Designing a minibinder against an actinomycete metallopeptidase family protein

This site, on a metallopeptidase family protein from Actinomycetes, asks a binder to handle several kinds of chemistry at once. Much of it is loop, where arginines sit among hydrophobic residues, and the rest is a little strand and helix. The target sequence may represent just one domain of the protein.

Target: MPRWRSRAEDFDAAALEAFAEIDQHWHTRLQHLDLAVDMVPRMRLRPGESWPEEVVADGLVPLARLVPAGVDRSGQPTRARLVLFRRPLTRRAPDPDDLRDLIYSVLVELVSQHLEISPDEVESGPDGP

Starting binder, 73 residues: SVIITIEYDDETFIVEMSDEDLEDLEENGIFEGPALLSSGEVVELAIILDEDNEAIVNYEDGPDGKIEFSEVQ

The two are predicted to dock like this:
Amino acid sequence: MPRWRSRAEDFDAAALEAFAEIDQHWHTRLQHLDLAVDMVPRMRLRPGESWPEEVVADGLVPLARLVPAGVDRSGQPTRARLVLFRRPLTRRAPDPDDLRDLIYSVLVELVSQHLEISPDEVESGPDGP
Amino acid sequence: SVIITIEYDDETFIVEMSDEDLEDLEENGIFEGPALLSSGEVVELAIILDEDNEAIVNYEDGPDGKIEFSEVQ
């Protein structure tokens, strides 16, 4: 096995593995939901504000966000997206197994928001416990 | 450690960064820690550098009490 797998490739693999655990239960309802990775969050928190529920953050540092489906400036429909922020997530969890677990927990929260079900239901699947 | 002044969106922050903070910022593009506003208010500050090393600065009310900066330059 080549050892040149970059930090970005390692992150992408962890993200896909974490998402696959959720998608195995919910794939028919997640078909139109994209998973995306940005390097950093370009998000500001105004004084006195809290992050909205669509943002998973470690205090002042966003880790991920759900961008709902909508339309762009040209009127074209856009798909809903789960956006993971690679630098904050990797900083929080530099160990690969911890990173996968962190991404999984973050994705559970965002999928919970997207599907409007509890995080426990996301983890357990539609058949329940 | 160093004490630096950061200006962002008409606000001035006075921040003390240790050698470890500076390494973290260089390596990961993120700083988190207490800061002092020009008003004298203590806040929690996050600095996030993008790919172009431009900063996004977030802050919120800090812990009760007073920041005491190191006398070392």

All structures and changes in binding described here are computed, with none measured. Each design is compared with the parent sequence, the best one up to that point, and every substitution is in the binder.

The first design combines Asp24Gly and Glu51Val. Helical Asp24 forms a salt bridge with target Arg91, and loop residue Glu51 lies against target Met39. The result is a large predicted loss. No reliable complex emerges, plausibly because glycine both removes the salt bridge and destabilizes the helix, though the valine may contribute.

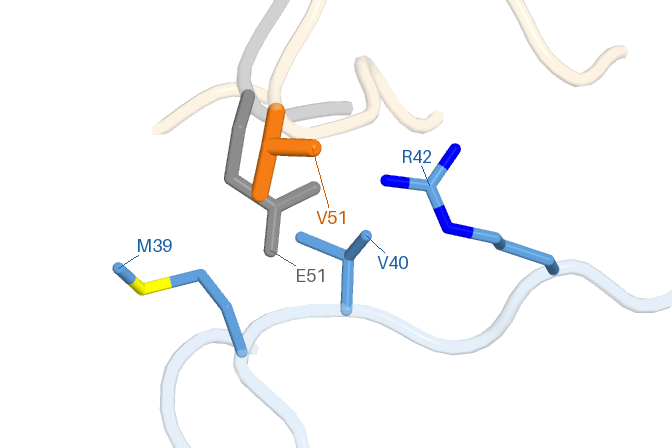
Glu51Val overlaid on the parent pose near target Met39, Val40 and Arg42, with the old side chain gray, the new one orange and the target blue. The close-ups each come from a single predicted structure, whose polar contacts are dashed; a bond that most other predictions lack is treated as absent in the text.

Next come Ile30Asp, Ala46Leu, Ile56Val and Asn58Gln, all in strands. On the target, Ile30 touches Val61, Pro88 and Arg91, Ala46 meets Leu60, Ile56 meets Arg42, and Asn58 hydrogen-bonds to the backbone of Leu45 and Leu60. This design is predicted to bind far more weakly. Its placement is uncertain, and a charge in Ile30's largely nonpolar niche is one possible cause.

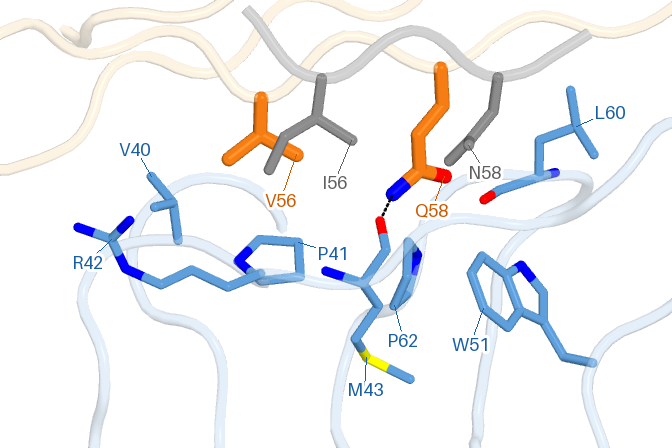
Asn58Gln and Ile56Val near target Arg42, Met43, Trp51 and Leu60.

Ala55Pro and Glu60Gln alter the fifth strand, where Ala55 has no steady target contact and Glu60 rests on target Leu60. The pair brings a large predicted gain and is carried forward. Gln60 hydrogen-bonds to the backbone of target Arg46, Gly48 and Glu49 and adds packing against Leu45 and Pro47, while binder Asn58 lets go of target Leu60. An amide can donate hydrogen bonds where a carboxylate cannot, which may explain the gain, although the proline's share is unknown.

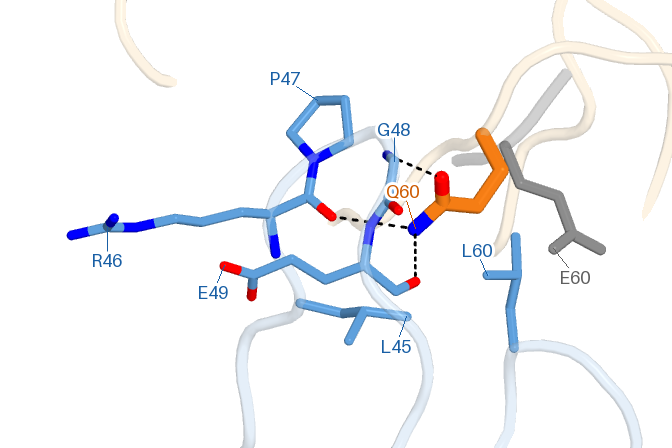
Glu60Gln beside target Leu45 through Glu49 and Leu60.

In the same strand, Val57Ile changes a residue that grazes target Arg44, and Asp61Pro one with no lasting contact. The design outperforms the parent sequence in silico and replaces it. Ile57 still only grazes Arg44, and Pro61 just reaches target Gly48, so the contacts offer little explanation.

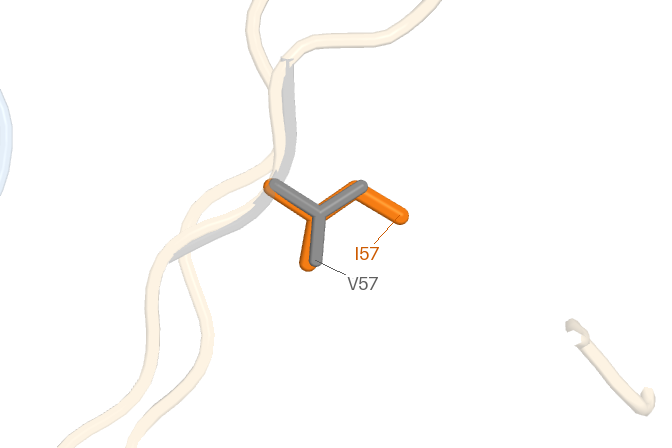
Val57Ile, with no target residue near enough to draw.

Ile30Val shortens the side chain lying against target Val61, Pro88 and Arg91, while Leu45Glu charges a strand position that skims target Leu60. Together they are computed to be strongly unfavorable. No dependable pose results; reduced packing or a disturbed binder sheet could be responsible.

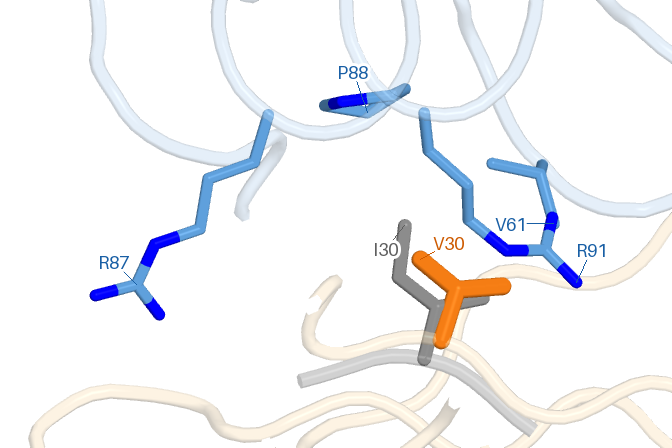
Ile30Val overlaid on the parent pose near target Val61, Pro88 and Arg91.

Tyr8Trp and Asp24Trp replace two arginine partners: first-strand Tyr8 hydrogen-bonds to target Arg44, and Asp24 pairs with target Arg91. Predicted binding is much weaker. Each tryptophan still lies against its arginine, but both polar interactions vanish, and binder Asn28 and Ile30 lose some packing. Aromatic bulk seems a poor replacement for those interactions.

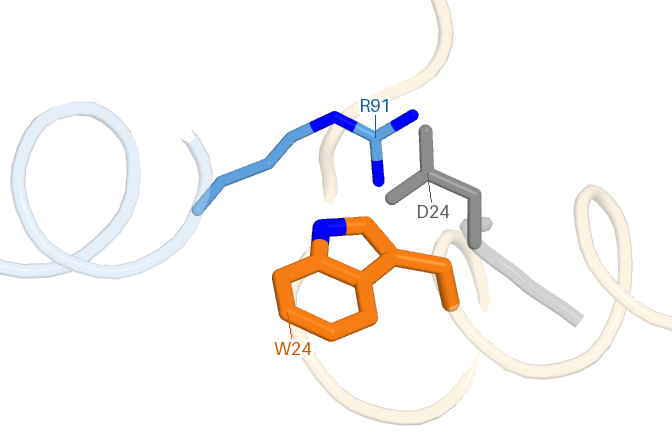
Asp24Trp beside target Arg91.

Another design carries Ile30His, Asp50Tyr, Tyr59Met and Gln60Val. Ile30 occupies the niche by target Pro88, Asp50 forms a salt bridge with target Arg42, Tyr59 covers target Pro47, and Gln60 bonds to the target loop's backbone. It underperforms badly in silico. No convincing complex forms, perhaps because neither the salt bridge nor the amide's bonds can survive.

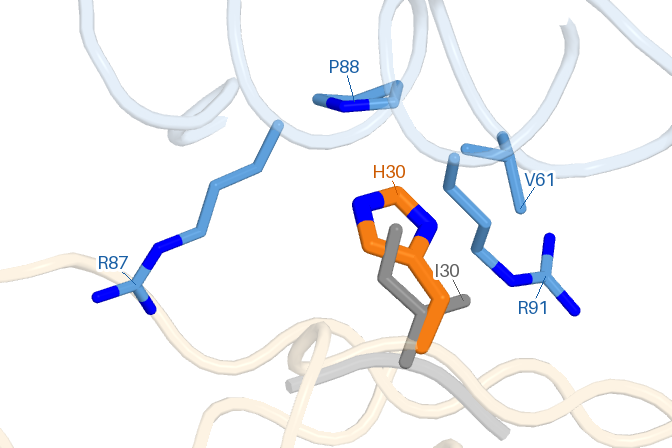
Ile30His overlaid on the parent pose near target Val61, Pro88 and Arg91.

Pro34Trp, at a strand position without steady target contact, accompanies Gln60Tyr, which replaces the amide bonded to target Arg46, Gly48 and Glu49. A large loss is predicted. Tyr60 touches only target Leu60, and although binder Asn58 regains its bond to that residue, this apparently cannot make up for releasing the loop.

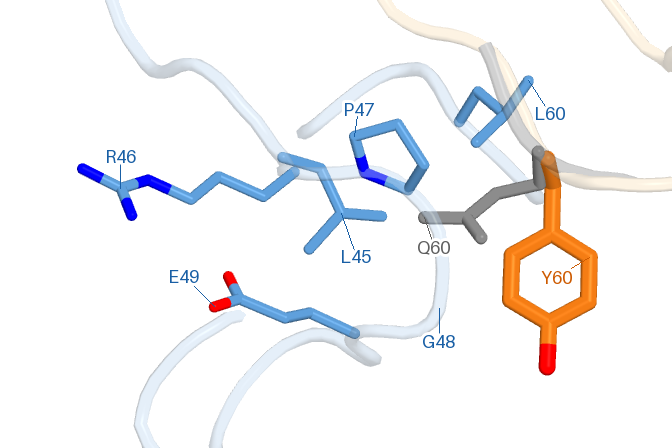
Gln60Tyr beside target Leu45 through Glu49 and Leu60.

Gln60Tyr is then paired with Asn58Val. In the parent sequence, both amides bond to target backbone, Asn58 now at Met43 and Leu45. This pairing is computed to be highly unfavorable. Val58 packs against target Leu45, Trp51 and Leu60, but both sets of backbone bonds disappear, and binder Tyr8 leaves target Arg44. Hydrophobic contact does not appear to compensate.

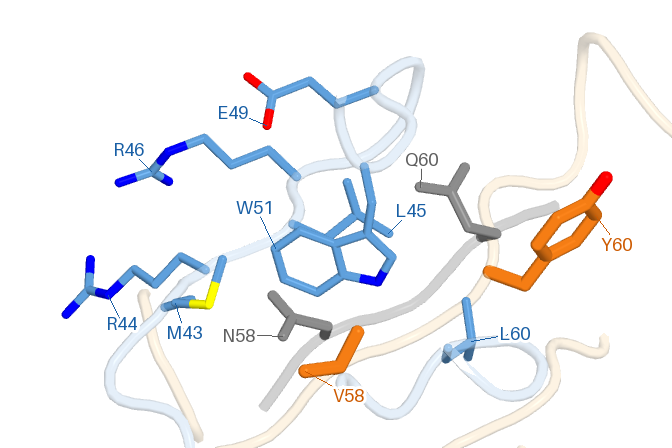
Asn58Val and Gln60Tyr near target Met43, Leu45, Trp51 and Leu60.

Ile30Glu and Ile57Arg put charges on two strands, where Ile30 contacts target Val61, Pro88 and Arg91 and Ile57 brushes target Arg44. The design is predicted to bind much more weakly. It has no well-defined pose, possibly because glutamate suits the nonpolar niche poorly and arginine brings like charge toward Arg44.

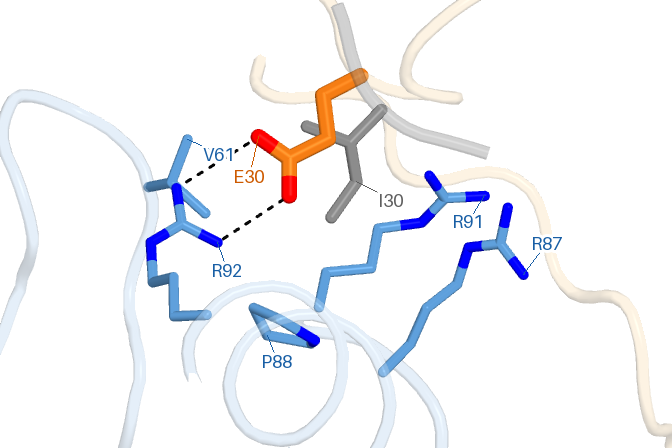
Ile30Glu among target Val61, Arg87, Pro88, Arg91 and Arg92.

Asp9Ala changes a loop residue salt-bridged to target Arg44, and Ala46Tyr enlarges the side chain facing target Leu60. The predicted loss is large. The binder cannot be placed with confidence, which could reflect the missing charge pair, crowding by tyrosine, or both.

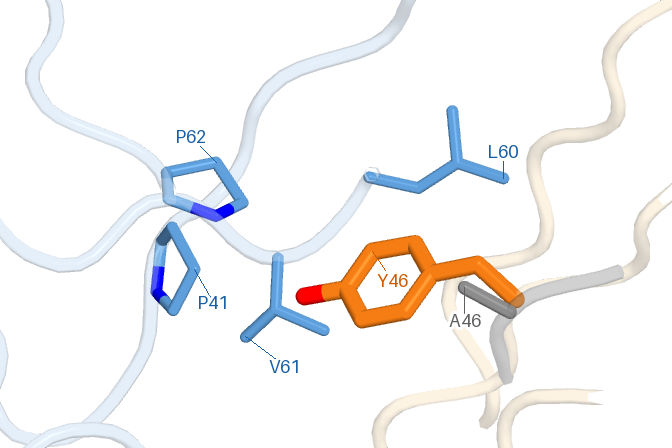
Ala46Tyr near target Pro41, Leu60, Val61 and Pro62.

Glu32Leu, Ala46Val, Tyr59Asn and Gln60Leu arrive together. The old residues respectively engage target Arg91 through a salt bridge, Leu60 and Pro47 through packing, and the loop backbone through hydrogen bonds. The combination greatly underperforms in silico. Its binding mode is unresolved, but leucines can supply neither the salt bridge nor the side-chain hydrogen bonds, a likely cost.

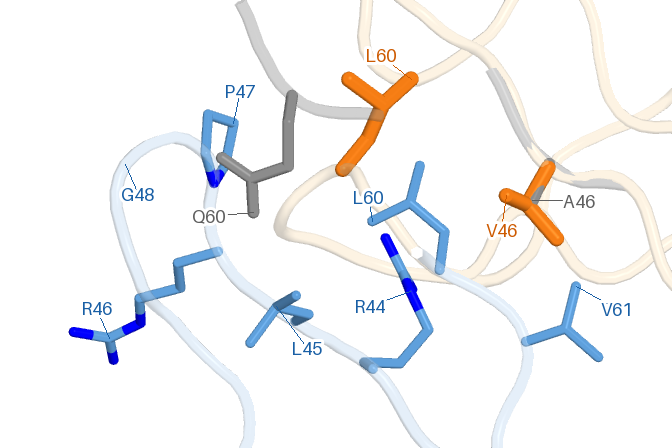
Gln60Leu and Ala46Val overlaid on the parent pose near target Arg46, Pro47, Gly48 and Leu60.

Asp9Tyr replaces the acid paired with target Arg44, while Asn58Gln lengthens the amide bonded to target Met43 and Leu45. Much weaker binding is predicted. Gln58 keeps those bonds and also reaches target Trp51, whereas Tyr9 hardly contacts Arg44. The lost salt bridge is the more visible explanation, though the longer amide may also carry a cost.

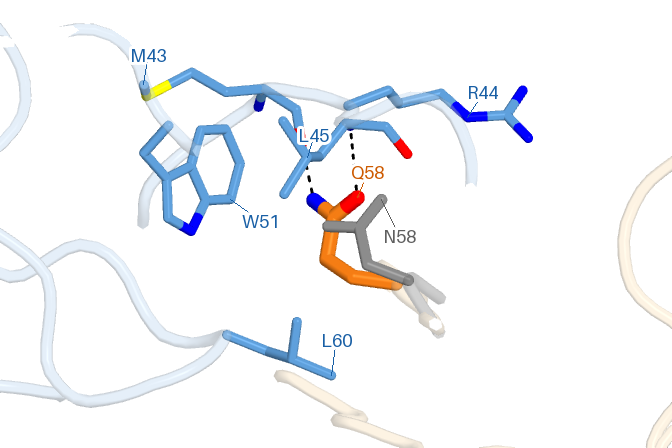
Asn58Gln near target Met43, Arg44, Leu45 and Trp51.

Glu44Asp shortens a strand residue at the fringe of target Leu60, and Gly62Ser, Lys66Ser and Val72Ala change loop positions lacking steady target contacts. This design is predicted to bind more tightly and becomes the parent sequence. Contacts at these positions are essentially unchanged and do not explain the gain.

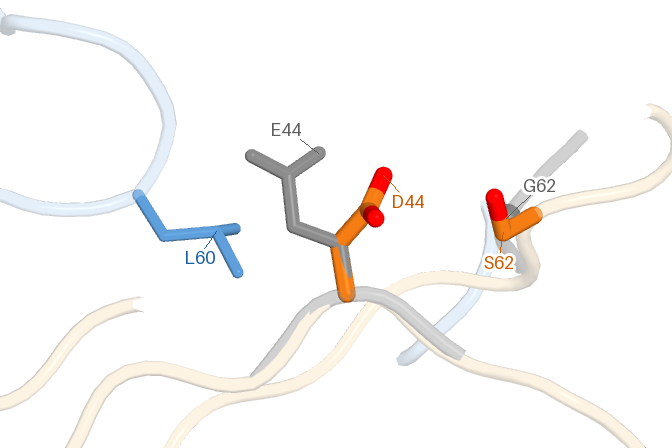
Glu44Asp and Gly62Ser, with target Leu60.

The following design makes Asp24Tyr, Glu32Tyr, Asn58Asp and Pro61Ala. Both original acids pair with target Arg91, Asn58 bonds to target backbone, and Pro61 now rests on target Pro47. The set is computed to be very unfavorable. No trustworthy pose is found, consistent with removing both charged partners of Arg91 along with a hydrogen-bond donor.

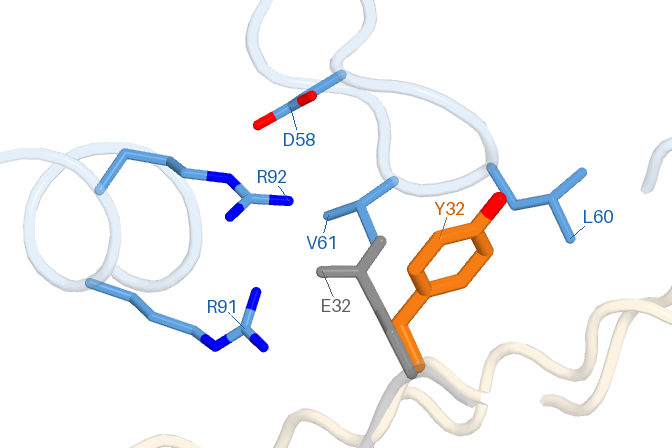
Glu32Tyr overlaid on the parent pose near target Asp58, Val61 and Arg91.

Tyr8Leu replaces the ring that packs against and hydrogen-bonds to target Arg44, and Asp44Glu reverses an earlier substitution at the edge of target Leu60. The outcome is a predicted loss, though a less severe one. Binder Glu44 now packs against Leu60, but Leu8 has no steady contact, and binder Ile57 loses a backbone bond to Arg44. A looser hold on that arginine is the probable cause.

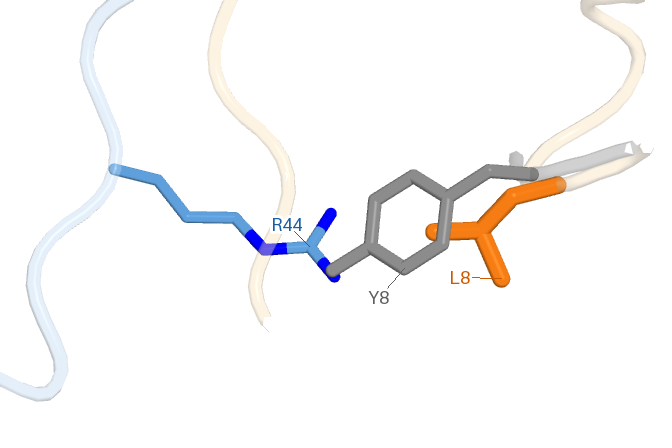
Tyr8Leu beside target Arg44.

Ala46Leu and Ile48Leu reshape the fourth strand, where Ala46 meets target Leu60 and Ile48 meets target Val40 and Pro41. The design underperforms by a wide margin in silico. Leu46 adds contact with target Val61, while Leu48 loses Val40. Extra bulk or altered branching may spoil the fit even though both positions stay hydrophobic.

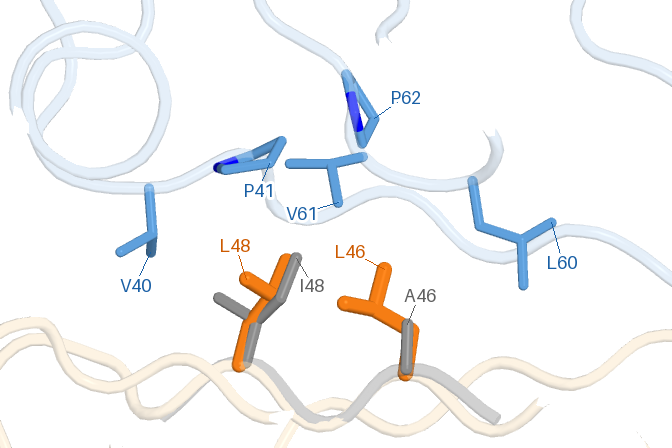
Ile48Leu and Ala46Leu near target Val40, Pro41, Leu60 and Val61.

The best design overall carries Glu44Asp, Ala55Pro, Val57Ile, Glu60Gln, Asp61Pro, Gly62Ser, Lys66Ser and Val72Ala. It is predicted to bind far more tightly than the starting binder, with a confidently modelled interface.

Final binder: SVIITIEYDDETFIVEMSDEDLEDLEENGIFEGPALLSSGEVVDLAIILDEDNEPIINYQPSPDGSIEFSEAQ

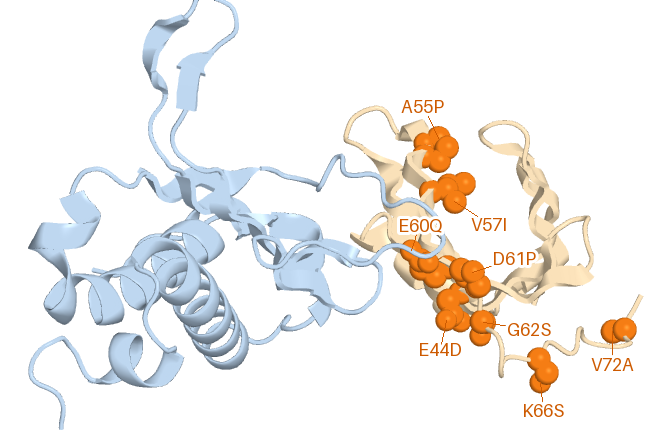
The final complex, with the target pale blue, the binder pale orange and side chains that differ from the start as orange spheres.

The predictions favor a binder that holds the target's loop backbone with side-chain amides: Asn58 for target Met43 and Leu45, and Gln60 for target Arg46, Gly48 and Glu49. They also favor acidic partners for the target's arginines, with binder Asp50 at Arg42, Asp9 at Arg44, and Asp24 and Glu32 at Arg91. Binder Tyr8 and the Ile57 backbone add hydrogen bonds to Arg44. The preferred packing puts binder Ile30 against target Val61 and Pro88, a small Ala46 against target Leu60, Ile48 against target Val40 and Pro41, and Tyr59 and Pro61 against target Pro47.

Because substitutions always come in groups, each single-position preference is an inference. With that caution, the predictions argue against trading the binder's amides or arginine-paired acids for hydrophobic or aromatic side chains, making its position 30 polar or smaller, or enlarging its position 46.